User: The target is sex-regulated protein janus-B (janB) from Drosophila pseudoobscura pseudoobscura.

Target sequence: MKILNCFSLIGQCAKPILRTYTSPAADLLKLPRVDIKEGKLRYLLLSVYIHGETKHARTVVRGWNTDSHDDIYYKNVRAMEKLGLCTKCLGGGKMDNDESARKIKIHGSCKTFGAANHHKTKEILLSSSKYKNFNITVKK

Starting antibody Fv: VH: EVQLVESGGGLVKPGGSLRLSCAASGFTFSDYSMSWVRQTPEKRLEWVAYISSGGSYTYFPDSVQGRFTISRDNAKNSLYLQMNSLRAEDTAVYYCTRDEWGDYEGFDYWGQGTTVTVSS VL: DIVMTQTPLSLSVTPGQPASISCKSSQSLLDSDGKTYLNWYLQKPGQSPQLLIYEVSNRFSGVPDRFSGSGSGTDFTLKISRVEAEDVGVYYCMQGTHFPYTFGGGTKVEIK

Structure prediction before any mutation:
């Protein structure tokens, strides 16, 4: 849904609500490739794309401190649908993210979605500015 | 065989509350997300509640948000829908459904339904 | 939300004759994985809905081969090659590509 720019004419008491006009393509490009919590977490490798456009999928890593990979999936599906984007899961696993030691261990699988390609996950993490200098290991 | 059996429907006045139950059998309940789908008197189908397999994530459309809650007890293979502040437009047959992923993104098995009637 | 529009609203068919039901979505149902999550359900009189066709054209277990689905993008069709008395009921399309899942308004099939 397109939302036109709006502003209040009620001077100094109005909150500056400037709704930028966004498109799904712009939102896809702005999407963080990595969004993971610190500590022991479950993660998913997700393909995100504009509805009906199969060429421009973007692969992202999402990790959260929860008991269920499904919870991570549906949280992200809901968030992406608000942006006009579709989400598919490419598999999952677990991480131990120790940010103070700059170490991440990646392993395991997801019962619902199977094991992610953990080496792909490592590549994505190392491409990000926050994790590029981390020691990232993949375990079987 | 997969079986889903709803109960708890009935007649209730506007503003009232009702709790629906669904007993599941024939599959590993804790491995599946579950949903409630309702069918209005006009025969429209509407997804109204979702709960993840572990119970930590739920979803509701705006029409019921804040009024309905969904829960599950994986030890008892049971799904619940608590409906509060009921309105006439909530009158429907409520189906317990198994939310399948992979081949059928959507609802593969449905219960027989339980009827909720909201009228003064 | 994705709007699913079914036509016709009702259909009266002579036994043994074909029937065709259209479903159109407000957006493409093609997923980046190359699959299209368009399902068909049949609700027979006095029963709950049952899954008939999944992923556009795949028959669910136990569904007779006189039922076939086709389509792509936003336009989908369910065909019954020879309608039988047991096929009466309301047919619903549903999309599972985009969250939230949404249903068409239904098509009632009756025997003349």
């Amino acid at each position: 849904m397109k939302i036109l720019n709006c502003f209040s004419l009620i001077g100094q008491c109005a909150k500056p609500i400037l709704r930028t006009y966004t498109s799904p393509a712009a939102d896809l490009l702005k999407l963080p490739r990595v969004d993971i919590k610190e500590g022991k977490l479950r993660y998913l490798l997700l393909s995100v794309y504009i509805h009906g456009e199969t060429k421009h999928a973007r692969t992202v890593v999402r990790g959260w401190n929860t008991d269920s990979h499904d919870d991570i999936y549906y949280k992200n599906v809901r968030a992406m649908e608000k942006l006009g984007l579709c989400t598919k899961c490419l598999g999952g696993g677990k991480m131990d993210n120790d940010e103070s030691a700059r170490k991440i261990k990646i392993h395991g699988s997801c019962k619902t979605f199977g094991a992610a390609n953990h080496h792909k996950t490592k590549e994505i993490l190392l491409s990000s500015s926050k994790y590029k200098n981390f020691n990232i290991t993949v375990k079987k | 065989e997969v079986q889903l059996v709803e109960s708890g429907g009935g007649l209730v006045k506007p503003g009232g509350s009702l709790r629906l139950s669904c007993a599941a059998s024939g599959f590993t309940f804790s491995d599946y997300s579950m949903s409630w789908v309702r069918q209005t008197p006009e025969k429209r189908l509407e997804w109204v509640a979702y709960i993840s397999s572990g119970g930590s994530y739920t979803y509701f459309p705006d029409s019921v948000q804040g009024r309905f809650t969904i829960s599950r007890d994986n030890a008892k293979n049971s799904l619940y829908l608590q409906m509060n502040s009921l309105r006439a437009e909530d009158t429907a047959v409520y189906y317990c459904t198994r939310d399948e992923w992979g081949d059928y993104e959507g609802f593969d098995y449905w219960g027989q339904g339980t009827t909720v009637t909201v009228s003064s | 939300d994705i709007v699913m529009t079914q036509t016709p609203l009702s259909l009266s068919v002579t036994p043994g004759q074909p029937a065709s039901i259209s479903c159109k979505s407000s957006q493409s149902l093609l997923d980046s994985d190359g699959k299209t999550y368009l399902n068909w359900y049949l609700q027979k009189p006095g029963q709950s809905p049952q899954l008939l066709i999944y992923e556009v054209s795949n028959r669910f277990s136990g569904v007779p081969d006189r039922f076939s689905g086709s389509g792509s993008g936003t336009d989908f069709t369910l065909k019954i090659s020879r309608v039988e008395a047991e096929d009466v009921g309301v047919y619903y399309c549903m999309q599972g590509t985009h969250f939230p899942y949404t249903f068409g308004g239904g098509t009632k099939v009756e025997i003349k």

Reply: All structures and binding effects here come from computation, not measurement.

User: I number each chain sequentially, marking the antibody's heavy and light chains H: and L: and leaving target residues unprefixed. What do H:S53->N and H:S56->T in CDR-H2 do alongside L:H98->Q in CDR-L3?

Reply: The variant ranks just as poorly as the start, which remains the parent sequence. Neither docks reliably, so there are no contacts to compare.

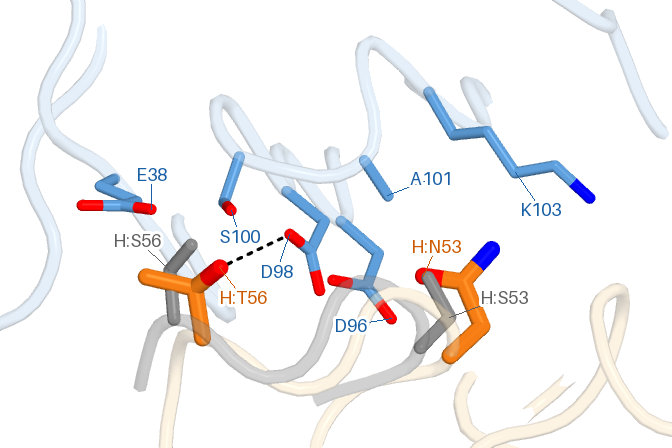
H:S56->T and H:S53->N near E38, D96, D98, S100, A101 and K103, with the old binder overlaid on the new pose, old side chains gray, new ones orange and target residues blue. Dashes in these pictures mark polar contacts in a single prediction; the text follows the consensus of the predictions, so the two can differ.

User: What about H:W101->T and H:Y104->W in CDR-H3, with L:Y101->W in CDR-L3?

Reply: By the model, binding is no more likely. The antibody's placement is still uncertain, and the swaps are dropped.

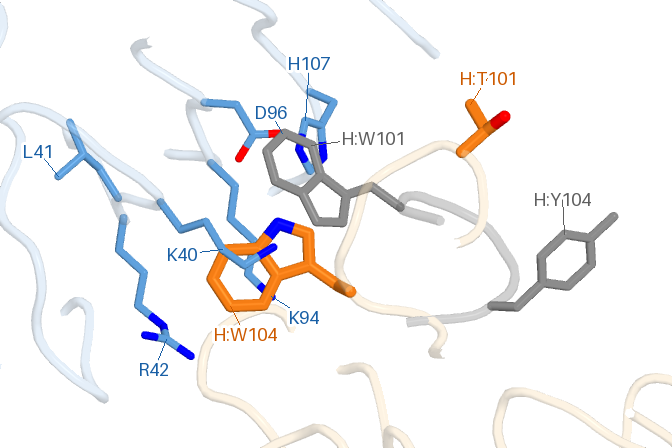
H:W101->T and H:Y104->W, overlaid on the new pose near K40, R42, K94, D96 and H107.

User: Suppose H:Y104->W and L:Y101->W come with H:S53->Y instead.

Reply: This design is predicted to bind far better and becomes the parent sequence. A defined pose appears, with H:Y53 hydrogen-bonding to the backbone of D96 and K103 and resting against those residues, D98 and K105. H:W104 lies against K40 and K94, while L:W101 grazes K40.

Neither these tryptophans nor H:N53 rescued earlier variants, which suggests that tyrosine's reach, broad ring and hydroxyl matter here. It may still need the tryptophans' help.

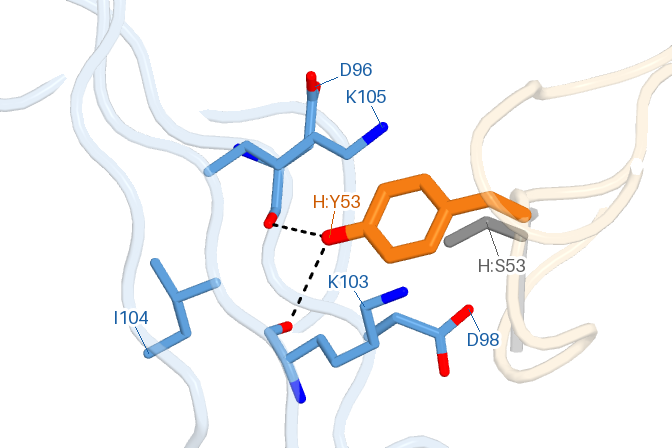
H:S53->Y, overlaid on the new pose beside D96, D98, K103, I104 and K105.

User: How do H:Y57->Q in CDR-H2, H:G102->L in CDR-H3 and L:D31->W in CDR-L1 fare?

Reply: They rank far lower and are discarded. In the parent sequence, H:Y57 rests on G39, K40 and D98, H:G102 brushes D96 and H107, and L:D31 forms salt bridges with R42 and K94. The variant has no reliable placement. Lost ring packing, crowding at the glycine or lost charge pairing could each be responsible.

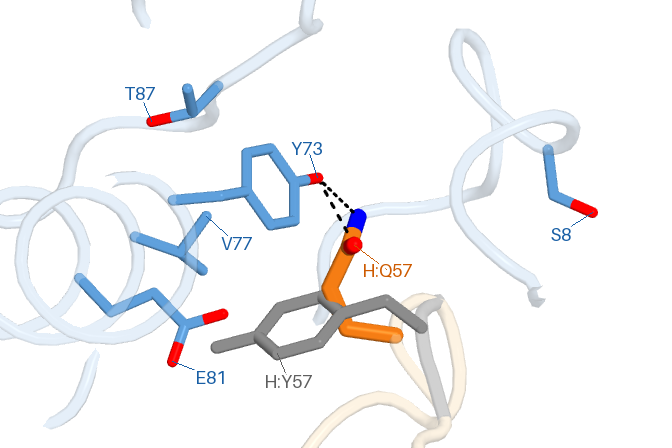
H:Y57->Q, overlaid on the new pose with S8, Y73, V77, E81 and T87.

User: And H:T97->A and H:D99->E in CDR-H3, with L:K35->Y in CDR-L1?

Reply: That set is predicted to destabilize the complex, so the parent sequence stays. None of the old residues holds a steady contact, and among the new ones only the longer H:E99 does, pairing with K40. Elsewhere, H:Y53 stops packing against D96 and L:D33 loses its backbone hydrogen bond to S109, which may outweigh that gain.

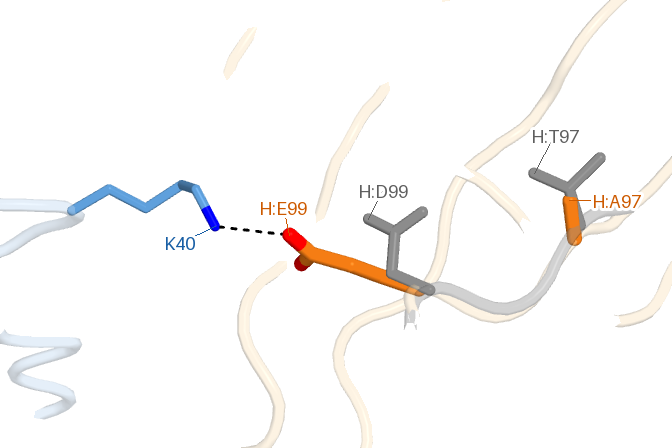
H:D99->E and H:T97->A, shown with K40.

User: What if H:T97->A and H:D99->E go with H:S33->T in CDR-H1?

Reply: The result is probably inferior by the score and is not kept. H:T33 and H:A97 make no lasting contact, like the residues they replace. H:E99 again pairs with K40, and H:S52 settles against D98, but the salt bridge from H:E100 to K139 disappears. One charge pair seems to be traded for another.

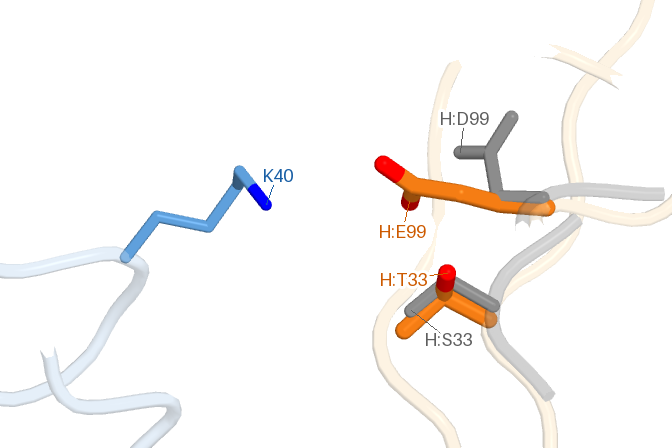
H:D99->E and H:S33->T, shown with K40.

User: This round combines H:T97->A, H:D99->Y and H:G106->A, all in CDR-H3. What happens?

Reply: The swaps are predicted to stabilize the complex, and all enter the parent sequence. H:Y99 hydrogen-bonds to K40, where aspartate had no steady partner. H:S56 also gains a hydrogen bond to S100, and H:W101 now leans on I106.

Tyrosine may reach K40 with less disturbance than glutamate. Positions H:97 and H:106 engage the target neither before nor after, but the alanines could shape the loop, so the credit cannot be divided.

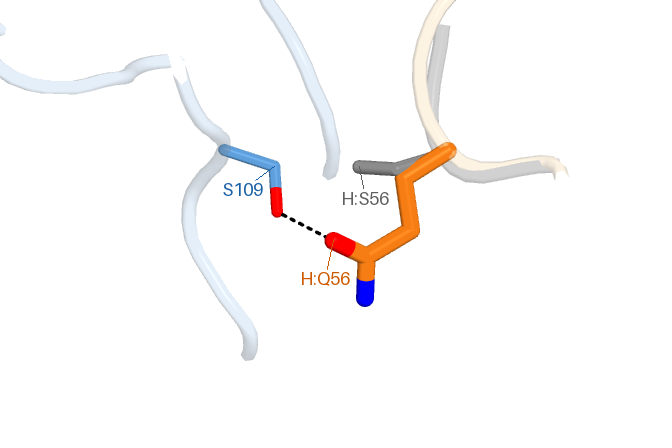
H:S56->Q, overlaid on the new pose with S109.

User: Going back to the round just before those CDR-H3 swaps, what do H:S56->Q in CDR-H2 and L:F99->E in CDR-L3 do to the earlier parent sequence?

Reply: That variant is far less likely to bind, by the model, and is abandoned. Before the swaps, H:S56 nestles against D98 and S100, hydrogen-bonding to E38, D98 and the backbone of E99 and S100, while L:F99 lies against K40. Afterwards no dependable pose remains. Glutamine may be too long for the serine's niche, or the lost ring may matter. It is the design with H:A97, H:Y99 and H:A106 that goes forward.

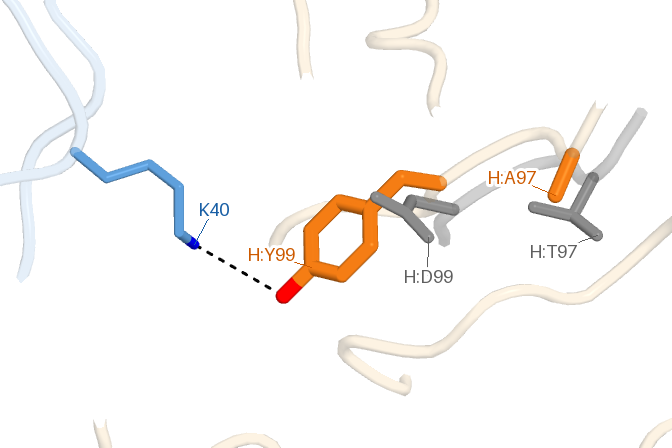
H:D99->Y and H:T97->A, shown with K40.

User: From that design, how about reverting H:A106->G and adding L:N39->Y in CDR-L1?

Reply: It ranks slightly lower, so H:A106 and L:N39 stay. Neither position holds the target in either form, suggesting an indirect effect. H:E105 gains a salt bridge to K94, while those from H:D31 to K103 and H:E100 to K139 are lost.

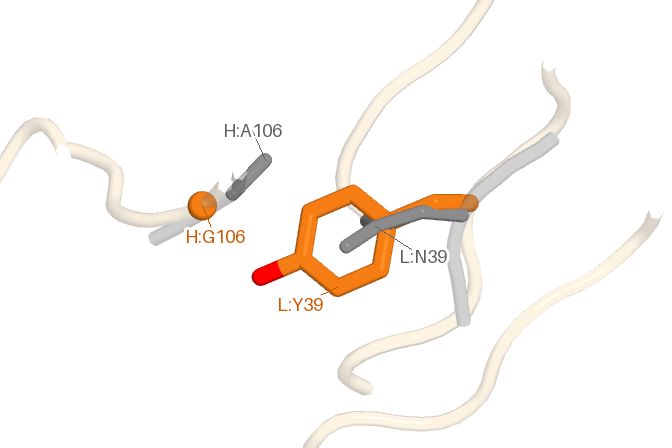
H:A106->G and L:N39->Y, with no target residue near enough to draw.

User: What comes of H:W104->L, H:E105->D and H:Y109->I in CDR-H3?

Reply: Predicted binding is about the same, and the parent sequence stands. H:W104 has no persistent contact by this stage, nor does H:Y109 or either replacement. The shorter H:D105 gives up the salt bridge to K40, and H:Y99 loses its bond there too. The contacts don't explain why this costs so little.

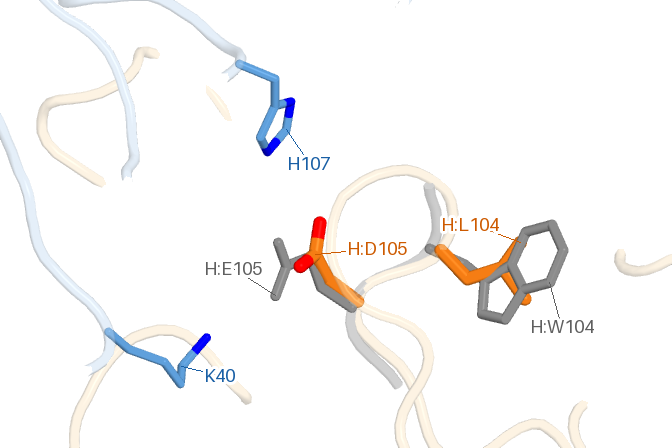
H:E105->D and H:W104->L, shown with K40 and H107.

User: And on the light chain, L:K35->R with L:F99->Y?

Reply: The pair ranks about level and is not adopted. Arginine only skims H107, as lysine does. L:Y99 touches K40 more lightly than phenylalanine, and H:Y57 comes away from E38, apparently at little cost.

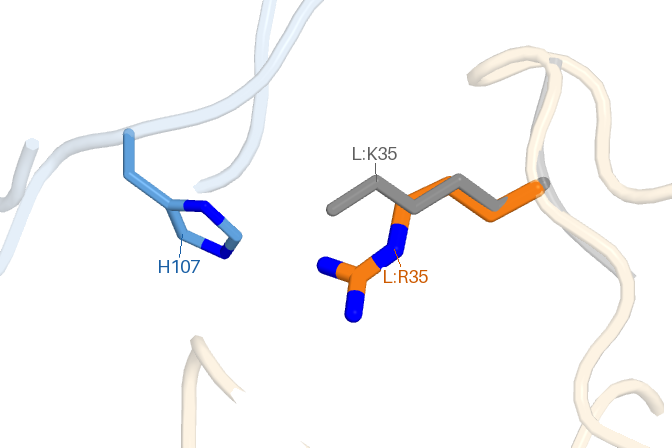
L:K35->R beside H107.

User: What do L:G96->A, L:F99->W and L:W101->Y do in CDR-L3?

Reply: This variant is predicted to bind worse and is set aside. L:W99 preserves the packing against K40, but L:Y101 only brushes the lysine that L:W101 now rests on. Position L:96 stays out of contact. H:Y59 and H:Y99 also let go of K40, and L:L30 of K111. Reshuffling the rings may loosen the aromatic surroundings of K40.

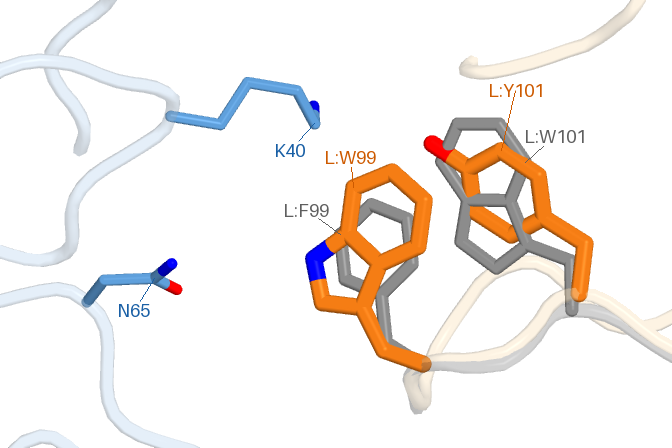
L:F99->W and L:W101->Y, shown with K40 and N65.

User: What about L:K35->R paired with L:T97->E in CDR-L3?

Reply: The design is superior by the score and becomes the parent sequence. Threonine hardly reaches R42, whereas the longer, negatively charged L:E97 forms a salt bridge with it. L:S32 loses its hydrogen bond to R42, and L:L30 its packing against K111. L:R35 still only skims H107 and brought no gain alongside L:Y99, so glutamate is the likelier contributor.

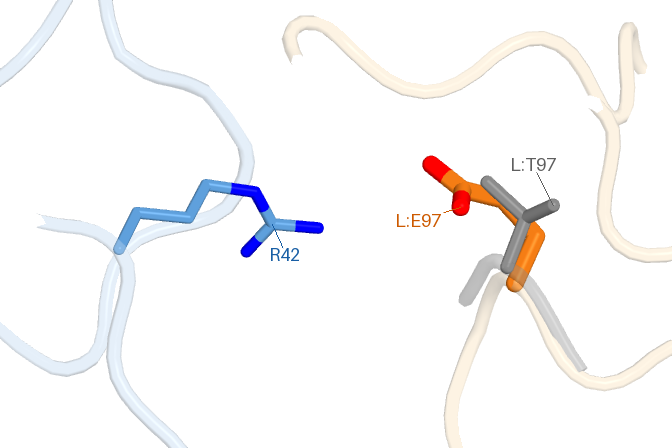
L:T97->E beside R42.

User: Suppose L:R35->K and L:E97->T undo that, and L:G96->A is added.

Reply: The model makes binding less likely, so the parent sequence holds. The R42 salt bridge and the faint H107 contact go, and L:A96 adds no contact. L:S32 regains R42 and L:F99 regains K40, but hydrogen bonds from H:S56 to D98, H:Y99 to K40 and L:Y37 to K94 vanish. This fits a useful role for L:E97, though alanine may also hurt.

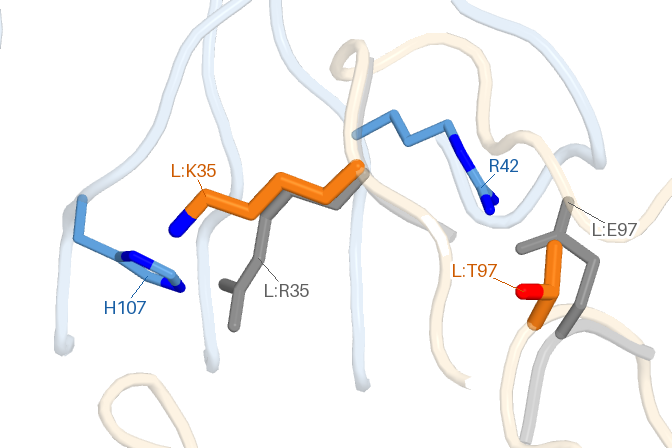
L:E97->T and L:R35->K, shown with R42 and H107.

User: And the same reversions, L:R35->K and L:E97->T, with L:M94->W in CDR-L3?

Reply: These are predicted to destabilize the complex greatly and are not kept. The R42 salt bridge goes again, while position L:35 still grazes H107. L:L30 and L:S32 recover K111 and R42, but the links from H:S56 to D98, H:Y99 to K40 and H:D103 to K139 break. Neither residue at L:94 engages the target, so tryptophan's bulk may distort the antibody's own packing.

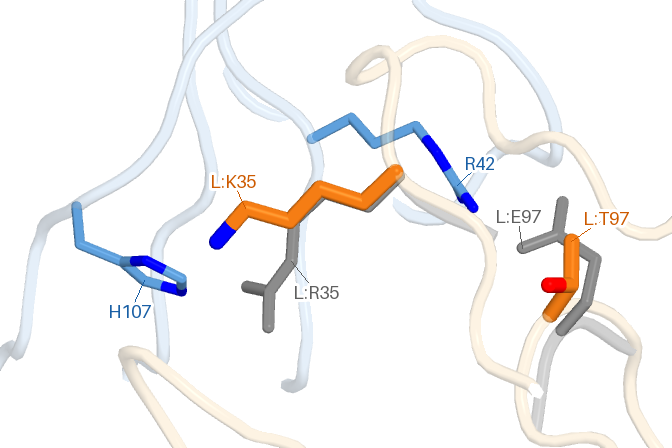
L:E97->T and L:R35->K in this variant, with R42 and H107.

User: Which design is best overall?

Reply: The one carrying H:S53->Y, H:T97->A, H:D99->Y, H:Y104->W, H:G106->A, L:K35->R, L:T97->E and L:Y101->W. It ranks far higher than the start, with a confidently modelled interface.

Final sequence: VH: EVQLVESGGGLVKPGGSLRLSCAASGFTFSDYSMSWVRQTPEKRLEWVAYISYGGSYTYFPDSVQGRFTISRDNAKNSLYLQMNSLRAEDTAVYYCARYEWGDWEAFDYWGQGTTVTVSS VL: DIVMTQTPLSLSVTPGQPASISCKSSQSLLDSDGRTYLNWYLQKPGQSPQLLIYEVSNRFSGVPDRFSGSGSGTDFTLKISRVEAEDVGVYYCMQGEHFPWTFGGGTKVEIK

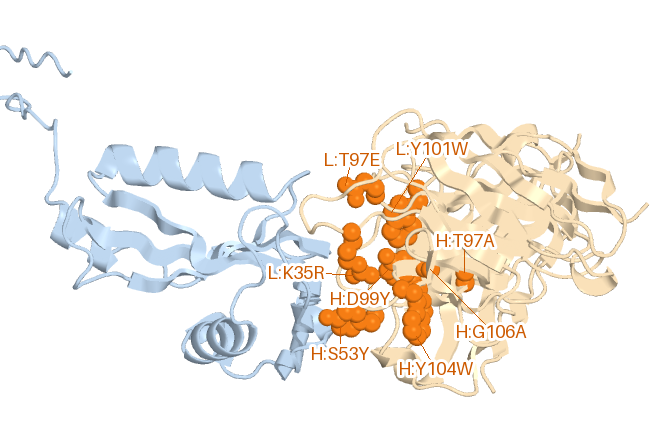
The whole final complex, with the target pale blue, the binder pale orange and side chains that differ from the start as orange spheres.

User: What does this target want from a binder?

Reply: The predictions favor aromatic and acidic side chains against a lysine-rich surface. H:Y53 and H:W101 cover the strands around D96 and K105, with the tyrosine also bonding to backbone. H:Y50, H:Y57, H:Y59 and H:Y99 gather around K40, whose long side chain suits ring packing and whose amine suits a hydroxyl. Small residues, H:S52, H:G54, H:G55 and H:S56, hydrogen-bond to D98.

Acids meet the positive charges: L:D31 and L:E97 at R42, L:D31 and L:D33 at K94, H:D31 at K103, and H:E100 and H:D103 at K139. H:E105 pairs with K40 but appears replaceable.

The warnings all come from combined swaps. The predictions disfavor sets that remove H:Y57 and L:D31 while enlarging H:G102, pair H:Q56 with L:E99, or put tryptophan at L:94. They also caution against adding a salt bridge, as H:E99 does, while established contacts slip away.